# Substitutions in a minibinder against a Bacillota OB-fold protein

The target is a Zn-ribbon domain-containing OB-fold protein from Bacillota.

Target sequence: MNSELKPVMEGIFDAGASPRLIGAICSKCNQKFFPKPMVCPHCLGEVEDVKLSPEGKLYTYAVLRTKAPYGLPQPYAVGWVDLEDDGLRIFSLLDPEKISELDFGKQVTLRVGAIGVDNNGQPCLRYYFTTKKKGCD

Starting binder sequence: MKVEVFFRITEDGVEVEIFRSGELFAAIELYPRERSEDEVKEKIRELVKQWILMMEGEEDVEIEMRELN

This is the structural model for those sequences.
Amino acid sequence: MNSELKPVMEGIFDAGASPRLIGAICSKCNQKFFPKPMVCPHCLGEVEDVKLSPEGKLYTYAVLRTKAPYGLPQPYAVGWVDLEDDGLRIFSLLDPEKISELDFGKQVTLRVGAIGVDNNGQPCLRYYFTTKKKGCD
Amino acid sequence: MKVEVFFRITEDGVEVEIFRSGELFAAIELYPRERSEDEVKEKIRELVKQWILMMEGEEDVEIEMRELN
């Protein structure tokens, strides 16, 4: 029951029933970015918030076996996820309960959950990508 | 932040150890798509910077890297 937990950082993801990362889009270039830059790095124009695809493909990944700060599980994983609909490759936590399922090209979906604590030691919400299993292999 | 990064390319992936001020900071098994030495080094630099930003909030990272045999 984590309905009152705050995100680890505001403005990075929408934690609703269908969670989405919040990136930026340049109206001139139509390029998307994550994390959000102050201006479009391509044309220096203004950017606006845009919700990114919750679906992606795992490009590469890494498993960390040492103790993490902020109460993350041991071991835990991070990886680069291709959001093909957005033309982006982003760096993200991966589901620590699904490390054995990681492989190149695996279909992944965005989740938000109570993982670890924030800088004040308080429980918080974090985003991560988890592998999809159901008949898609 | 300044870190020393040691790595070894193995059959299964790349072992990476990050030291800060002579102490082990993180031990990582990296699974890169590209296995050439130059591409592995670049992926390790990206990993270390992204991971430190994510876990420590530090944007300025200087990396001294060495391959182990």
């Amino acid at each position: 029951m984590n309905s009152e937990l705050k995100p680890v950082m505001e403005g990075i993801f929408d934690a609703g029933a269908s969670p989405r990362l919040i990136g930026a889009i340049c109206s001139k270039c139509n390029q998307k970015f994550f994390p959000k830059p102050m201006v479009c790095p391509h044309c220096l124009g203004e950017v606006e918030d845009v919700k990114l695809s919750p679906e992606g493909k795992l490009y590469t990944y890494a498993v960390l076996r040492t103790k993490a700060p902020y109460g993350l599980p041991q071991p835990y994983a991070v990886g680069w996820v291709d959001l093909e609909d957005d033309g982006l490759r982003i760096f993200s936590l991966l589901d620590p309960e699904k490390i054995s399922e990681l492989d190149f090209g695996k279909q992944v979906t965005l989740r938000v959950g109570a993982i670890g604590v924030d800088n004040n030691g308080q429980p918080c919400l974090r985003y991560y990508f988890t592998t999809k299993k159901k008949g898609c292999d | 932040m300044k870190v020393e990064v040691f790595f070894r390319i193995t059959e299964d992936g790349v072992e990476v150890e990050i030291f800060r001020s002579g102490e082990l900071f993180a031990a990582i098994e990296l699974y890169p798509r590209e296995r050439s030495e130059d591409e592995v080094k670049e992926k390790i630099r990206e990993l270390v910077k992204q991971w430190i930003l994510m876990m420590e909030g530090e944007e300025d990272v200087e990396i001294e890297m060495r391959e182990l045999n």

All structures and outcomes here are computed predictions, not measurements, and real binding may differ.

## Y31I

Binder Y31, in strand 3, pairs its backbone with target Y61 and rests against Y61 and F104. Y31I is predicted to render the binder less potent than the baseline, the best design so far, which is initially the starting sequence. Isoleucine keeps these contacts and adds a backbone hydrogen bond to target T60, so the flat ring probably suits the aromatic neighbors better.

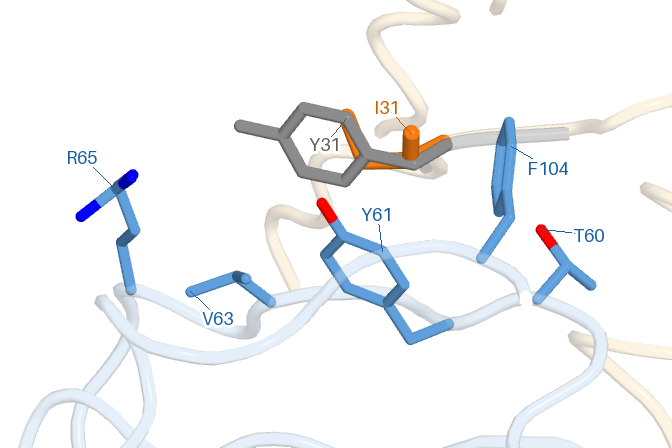
Y31I near target T60, Y61 and F104, with the old side chain gray, the new one orange and target residues blue. Here and below, any dashes link polar atoms that lie close in one sampled model; the discussion ignores those that don't recur across predictions.

## L24I + M55Q

Binder L24 in strand 3 grazes target T66, while M55 in helix 1 contacts target P69, L72 and Y76 and makes a backbone hydrogen bond to Y70. This candidate is expected to bind more weakly than the baseline. I24 has no lasting contact, and Q55 retains only P69. A polar amide may suit this hydrophobic patch poorly, though neither substitution is isolated.

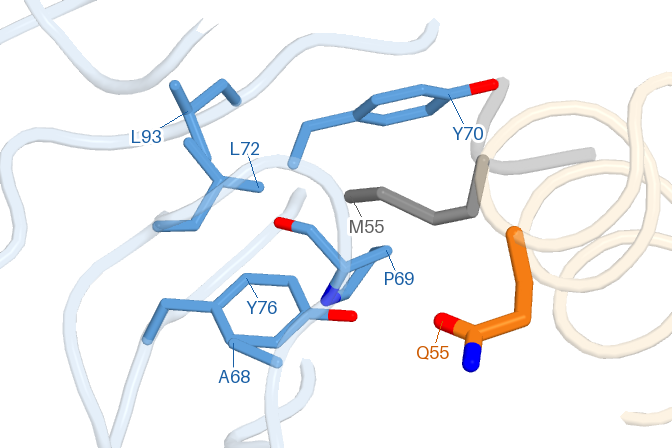
M55Q beside target P69, Y70, L72 and Y76.

## A27Q

Binder A27 in strand 3 hydrogen-bonds through its backbone to target R65 and T66. In the modelled complex, A27Q binds less favorably than the baseline. Glutamine preserves both bonds and also leans on T66, so the contacts do not explain the loss.

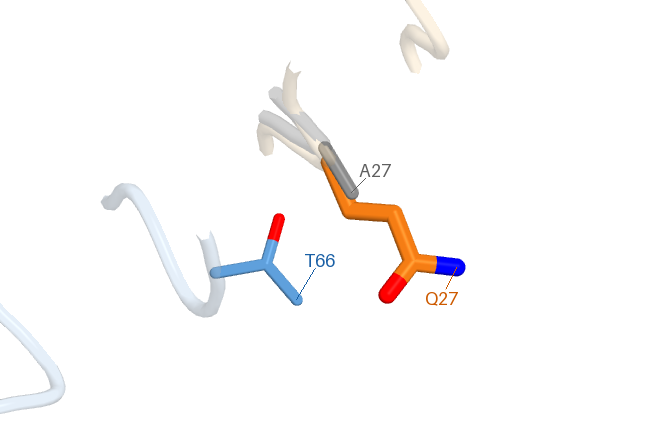
A27Q next to target T66.

## A26S + R33V

Binder A26 in strand 3 brushes target T66. Binder loop residue R33 lies against target Y59 and F104 and hydrogen-bonds to the Y59 backbone. A26S + R33V is predicted to make the binder much less potent than the baseline. S26 gains a hydrogen bond to T66, while V33 still meets both rings but cannot supply arginine's bond. That loss plausibly contributes, although serine may share the blame.

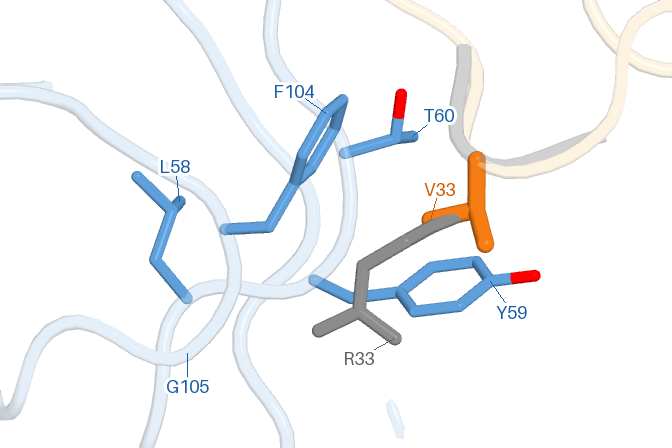
R33V near target Y59, T60 and F104.

## P32T + M55K

Binder loop residue P32 lightly touches target T60 and F104, and M55 covers the target's P69, L72 and Y76 patch. The candidate is expected to bind more weakly than the baseline. T32 remains peripheral, while K55 keeps P69 and the bond to Y70 but loses L72 and Y76. A charge probably suits this patch poorly, and removing proline may also loosen the loop.

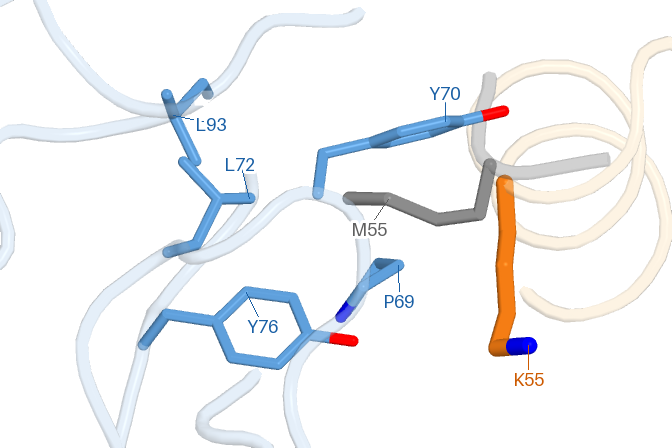
M55K with target P69, Y70, L72 and Y76.

## M54T + E56K

In binder helix 1, M54 sits against target F91 and S92, and E56 skims target P69. The modelled variant binds far less favorably than the baseline. T54 hardly reaches F91, and K56 has no stable partner. Short, β-branched threonine may cost both nonpolar contact and helix stability, but its effect cannot be separated from the charge reversal.

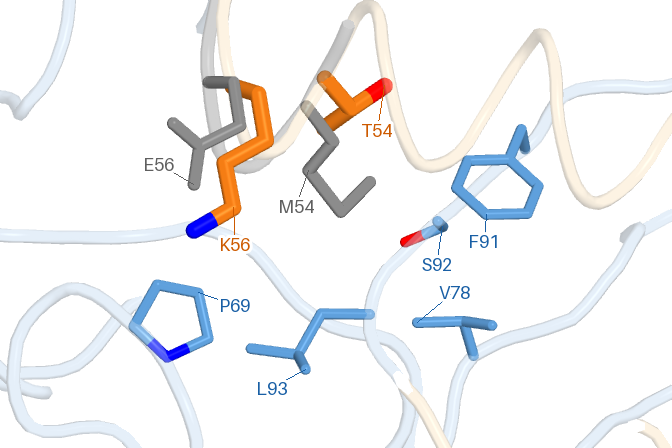
M54T + E56K near target P69, F91 and S92.

## E29D + Q50V

Binder E29 in strand 3 pairs backbones with target V63, and Q50 in helix 1 contacts target F91. E29D + Q50V is predicted to leave the binder less potent than the baseline. D29 keeps the pairing and adds a salt bridge to target R65. V50 still touches F91, but binder M54 loses target F91 and S92. Disturbed helix packing possibly outweighs the new ion pair.

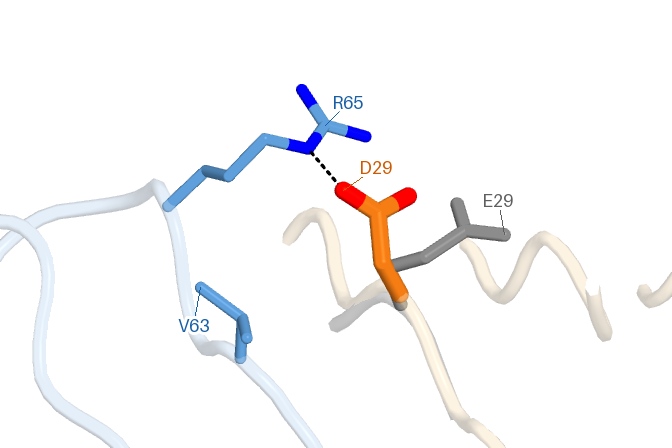
E29D beside target V63 and R65.

## R33L + M55W

Binder R33 bonds to the target Y59 backbone, and M55 lies on target P69, L72 and Y76. This candidate is expected to show much weaker binding than the baseline. L33 stays against target Y59 and F104 without the hydrogen bond. W55 keeps the patch and trades its backbone bond to target Y70 for packing. The resemblance to A26S + R33V points toward losing arginine, though tryptophan could also be too bulky.

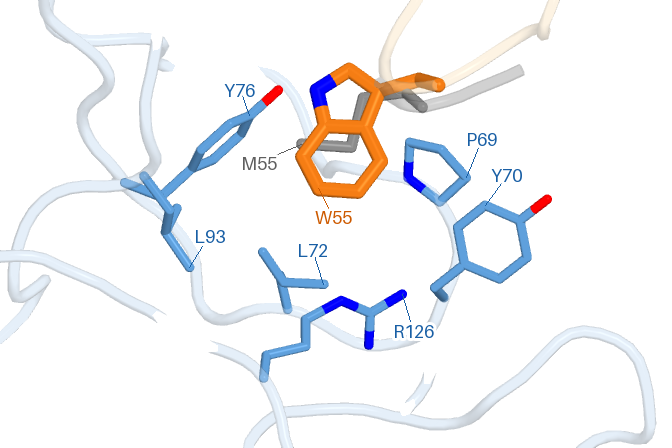
M55W among target P69, Y70, L72 and Y76.

## L47F + Q50L

In binder helix 1, L47 nestles against target A62, W80 and F91, and Q50 also meets F91. In the computed complex, this variant binds much less favorably than the baseline. F47 additionally reaches target L64 and V78, and L50 reaches W80, but binder E46 loses its hydrogen bond to W80. The added bulk may displace a helix that already fits closely.

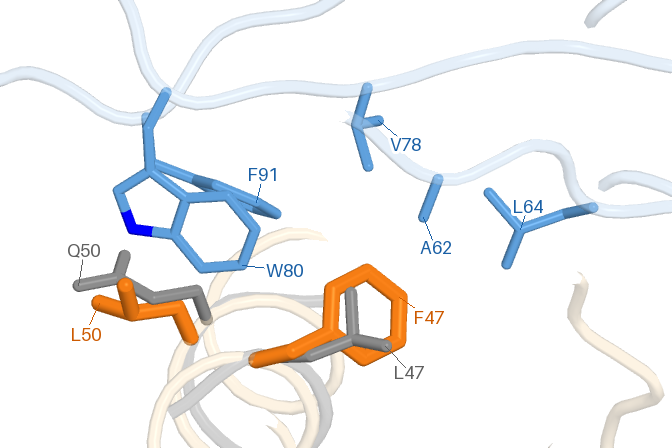
L47F + Q50L with target A62, L64, V78, W80 and F91.

## A27H

Binder A27 holds target R65 and T66 through backbone hydrogen bonds. A27H is predicted to make the binder less potent than the baseline. Histidine keeps only the R65 bond. Together with A27Q, this suggests that a small side chain best suits this part of the strand.

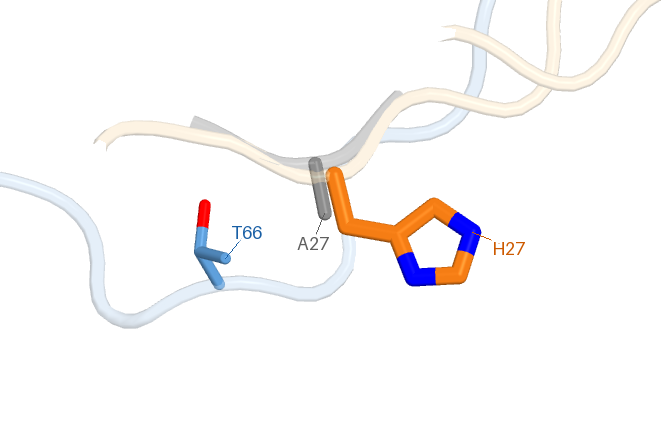
A27H next to target T66.

## L30K

Binder L30 in strand 3 rests on target A62. L30K is expected to bind far more weakly than the baseline. The prediction finds no reliable placement for the binder, so new contacts cannot be assigned. Burying a charge beside the paired strands is a likely cause.

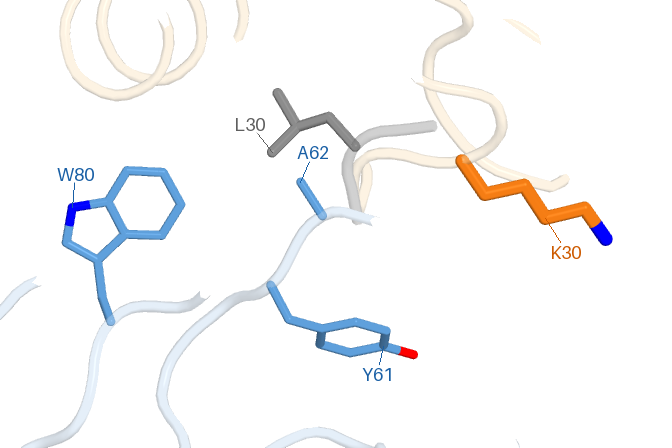
L30K laid onto the baseline's pose, near target Y61, A62 and W80.

## E46Y

Binder E46 in helix 1 both touches and hydrogen-bonds to target W80. In the modelled complex, E46Y binds far less favorably than the baseline. Tyrosine contacts target W80 and F91 without that bond, and binder A27, L30 and R33 each lose an interaction, although others form. The ring may remove a polar anchor and shift the interface.

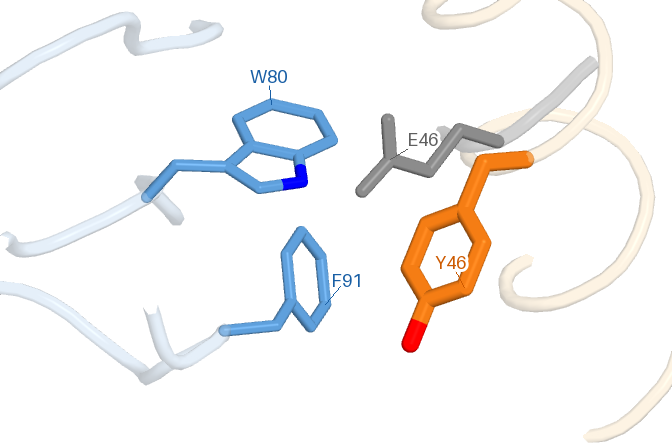
E46Y beside target W80 and F91.

## E34M

Binder loop residue E34 hydrogen-bonds to target Y59. E34M is predicted to leave the binder about as potent as the baseline, and it is not carried forward. Methionine makes no persistent target contact, suggesting that the original bond contributes little, perhaps because water competes for it.

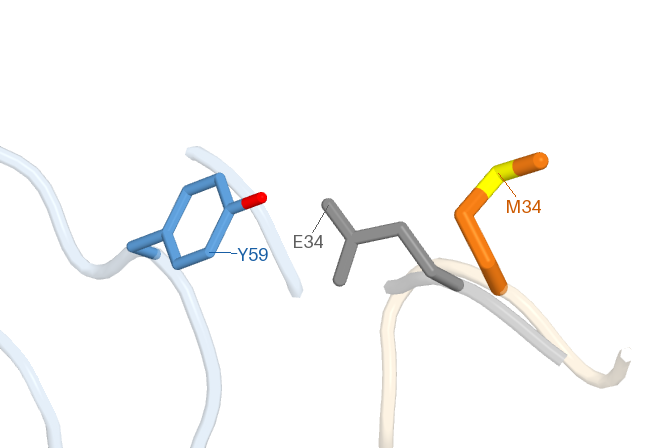
E34M near target Y59.

## K43A + E46I

Binder K43 and E46 in helix 1 both lie against target W80, with E46 supplying a hydrogen bond. The candidate is expected to bind more weakly than the baseline. A43 loses contact, and I46 touches W80 without bonding. As with E46Y, the missing bond may matter, though shortening lysine could too.

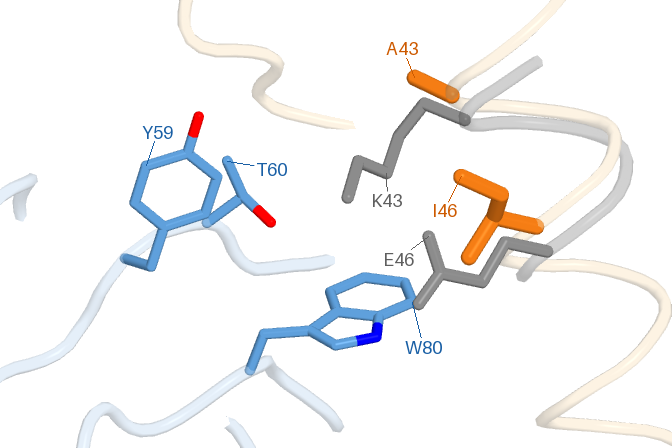
K43A + E46I near target Y59, T60 and W80.

## E29D + M55F

Binder E29 pairs with target V63, while M55 contacts target P69, L72 and Y76 and bonds to Y70. In the modelled complex, this candidate binds more favorably than the baseline and replaces it. D29 again forms a salt bridge with target R65. F55 gives up the backbone bond but packs against Y70 and the whole original patch, and binder R33 adds a backbone bond to target T60. Phenylalanine plausibly complements these proline and tyrosine rings, though neither substitution is tested alone.

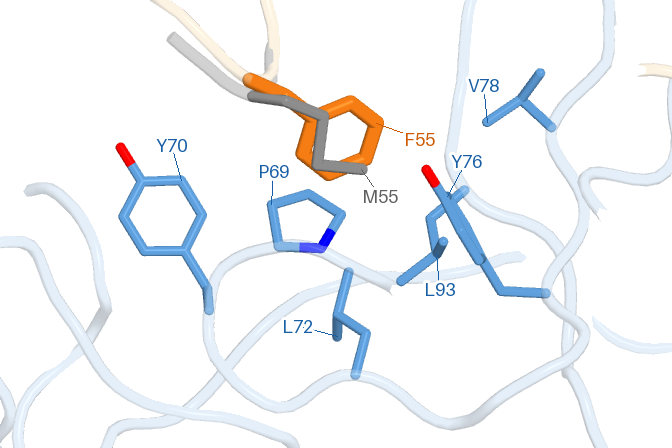
M55F among target P69, Y70, L72 and Y76.

## F19W

Binder F19 in strand 2 makes no sustained contact with the target. F19W is predicted to render the binder more potent than the E29D + M55F baseline, and it is carried forward too. Tryptophan also stays off the interface, so contacts do not explain the gain. Better packing within the binder is one possibility.

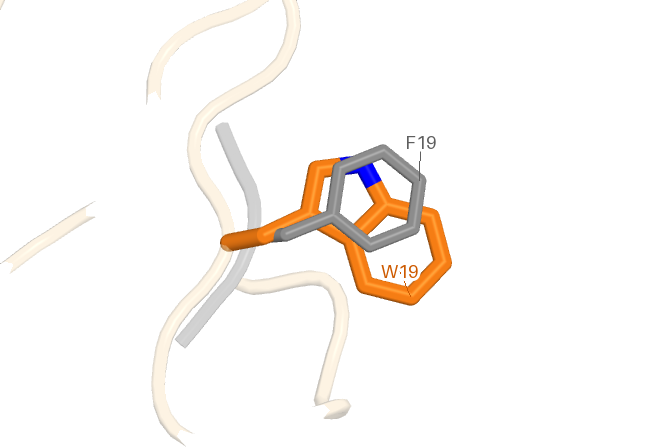
F19W, with no target residue close enough to draw.

## P32F + Q50A

Binder loop residue P32 grazes target T60 and F104, and helix residue Q50 touches target F91. The candidate is expected to bind more weakly than the baseline, which stands. F32 settles on T60 and A50 keeps F91, but binder R33 loses its hold on target Y59 and T60, while binder K43 takes up Y59. Replacing proline may reshape the loop, although Q50A could contribute.

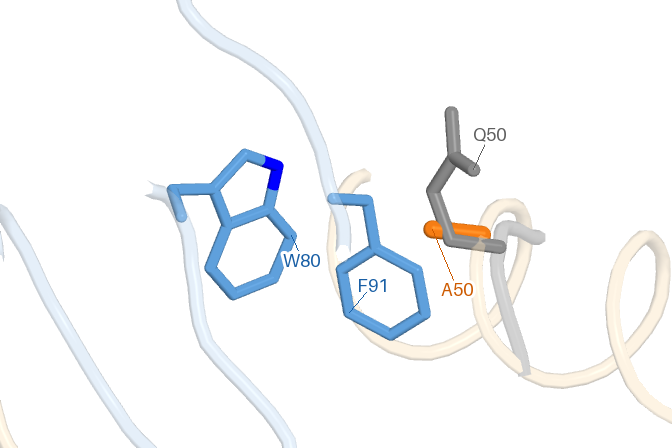
Q50A beside target W80 and F91.

## The resulting design and what the target wants

The best predicted design is F19W + E29D + M55F, which improves on the start and has a confidently modelled interface.

Final sequence: MKVEVFFRITEDGVEVEIWRSGELFAAIDLYPRERSEDEVKEKIRELVKQWILMFEGEEDVEIEMRELN

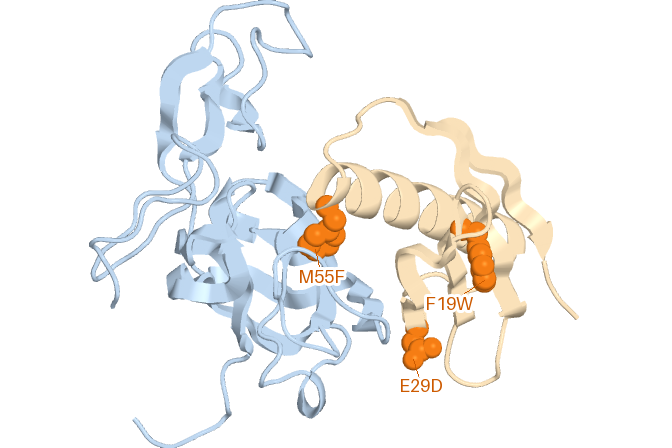
The final complex, with the target pale blue, the binder pale orange and the substituted side chains as orange spheres.

The predictions favor a binder strand whose positions 27, 29 and 31 pair backbones with target R65, V63 and Y61. It does best with small alanine at 27, nonpolar leucine at 30 and aromatic tyrosine at 31. Aspartate at 29, bridging to R65, is favored together with phenylalanine at 55 on the target's P69, Y70, L72 and Y76 patch.

Along the binder helix, the favored design keeps E46 as a hydrogen-bond acceptor for target W80, with L47, Q50 and M54 around target F91. Binder W51, never varied, contacts target L64 and bonds to Y76. In the binder loop, arginine at 33 appears worth keeping, whereas 34 tolerates methionine. Away from the interface, tryptophan is preferred at 19.

The predictions disfavor lysine at binder position 30, larger residues at 27 and tyrosine at 46. Paired substitutions also argue, less conclusively, against polar residues at 55, aliphatic ones at 33, added bulk at 47 and replacing P32, Q50 or M54. Extra contacts alone do not ensure better predicted binding.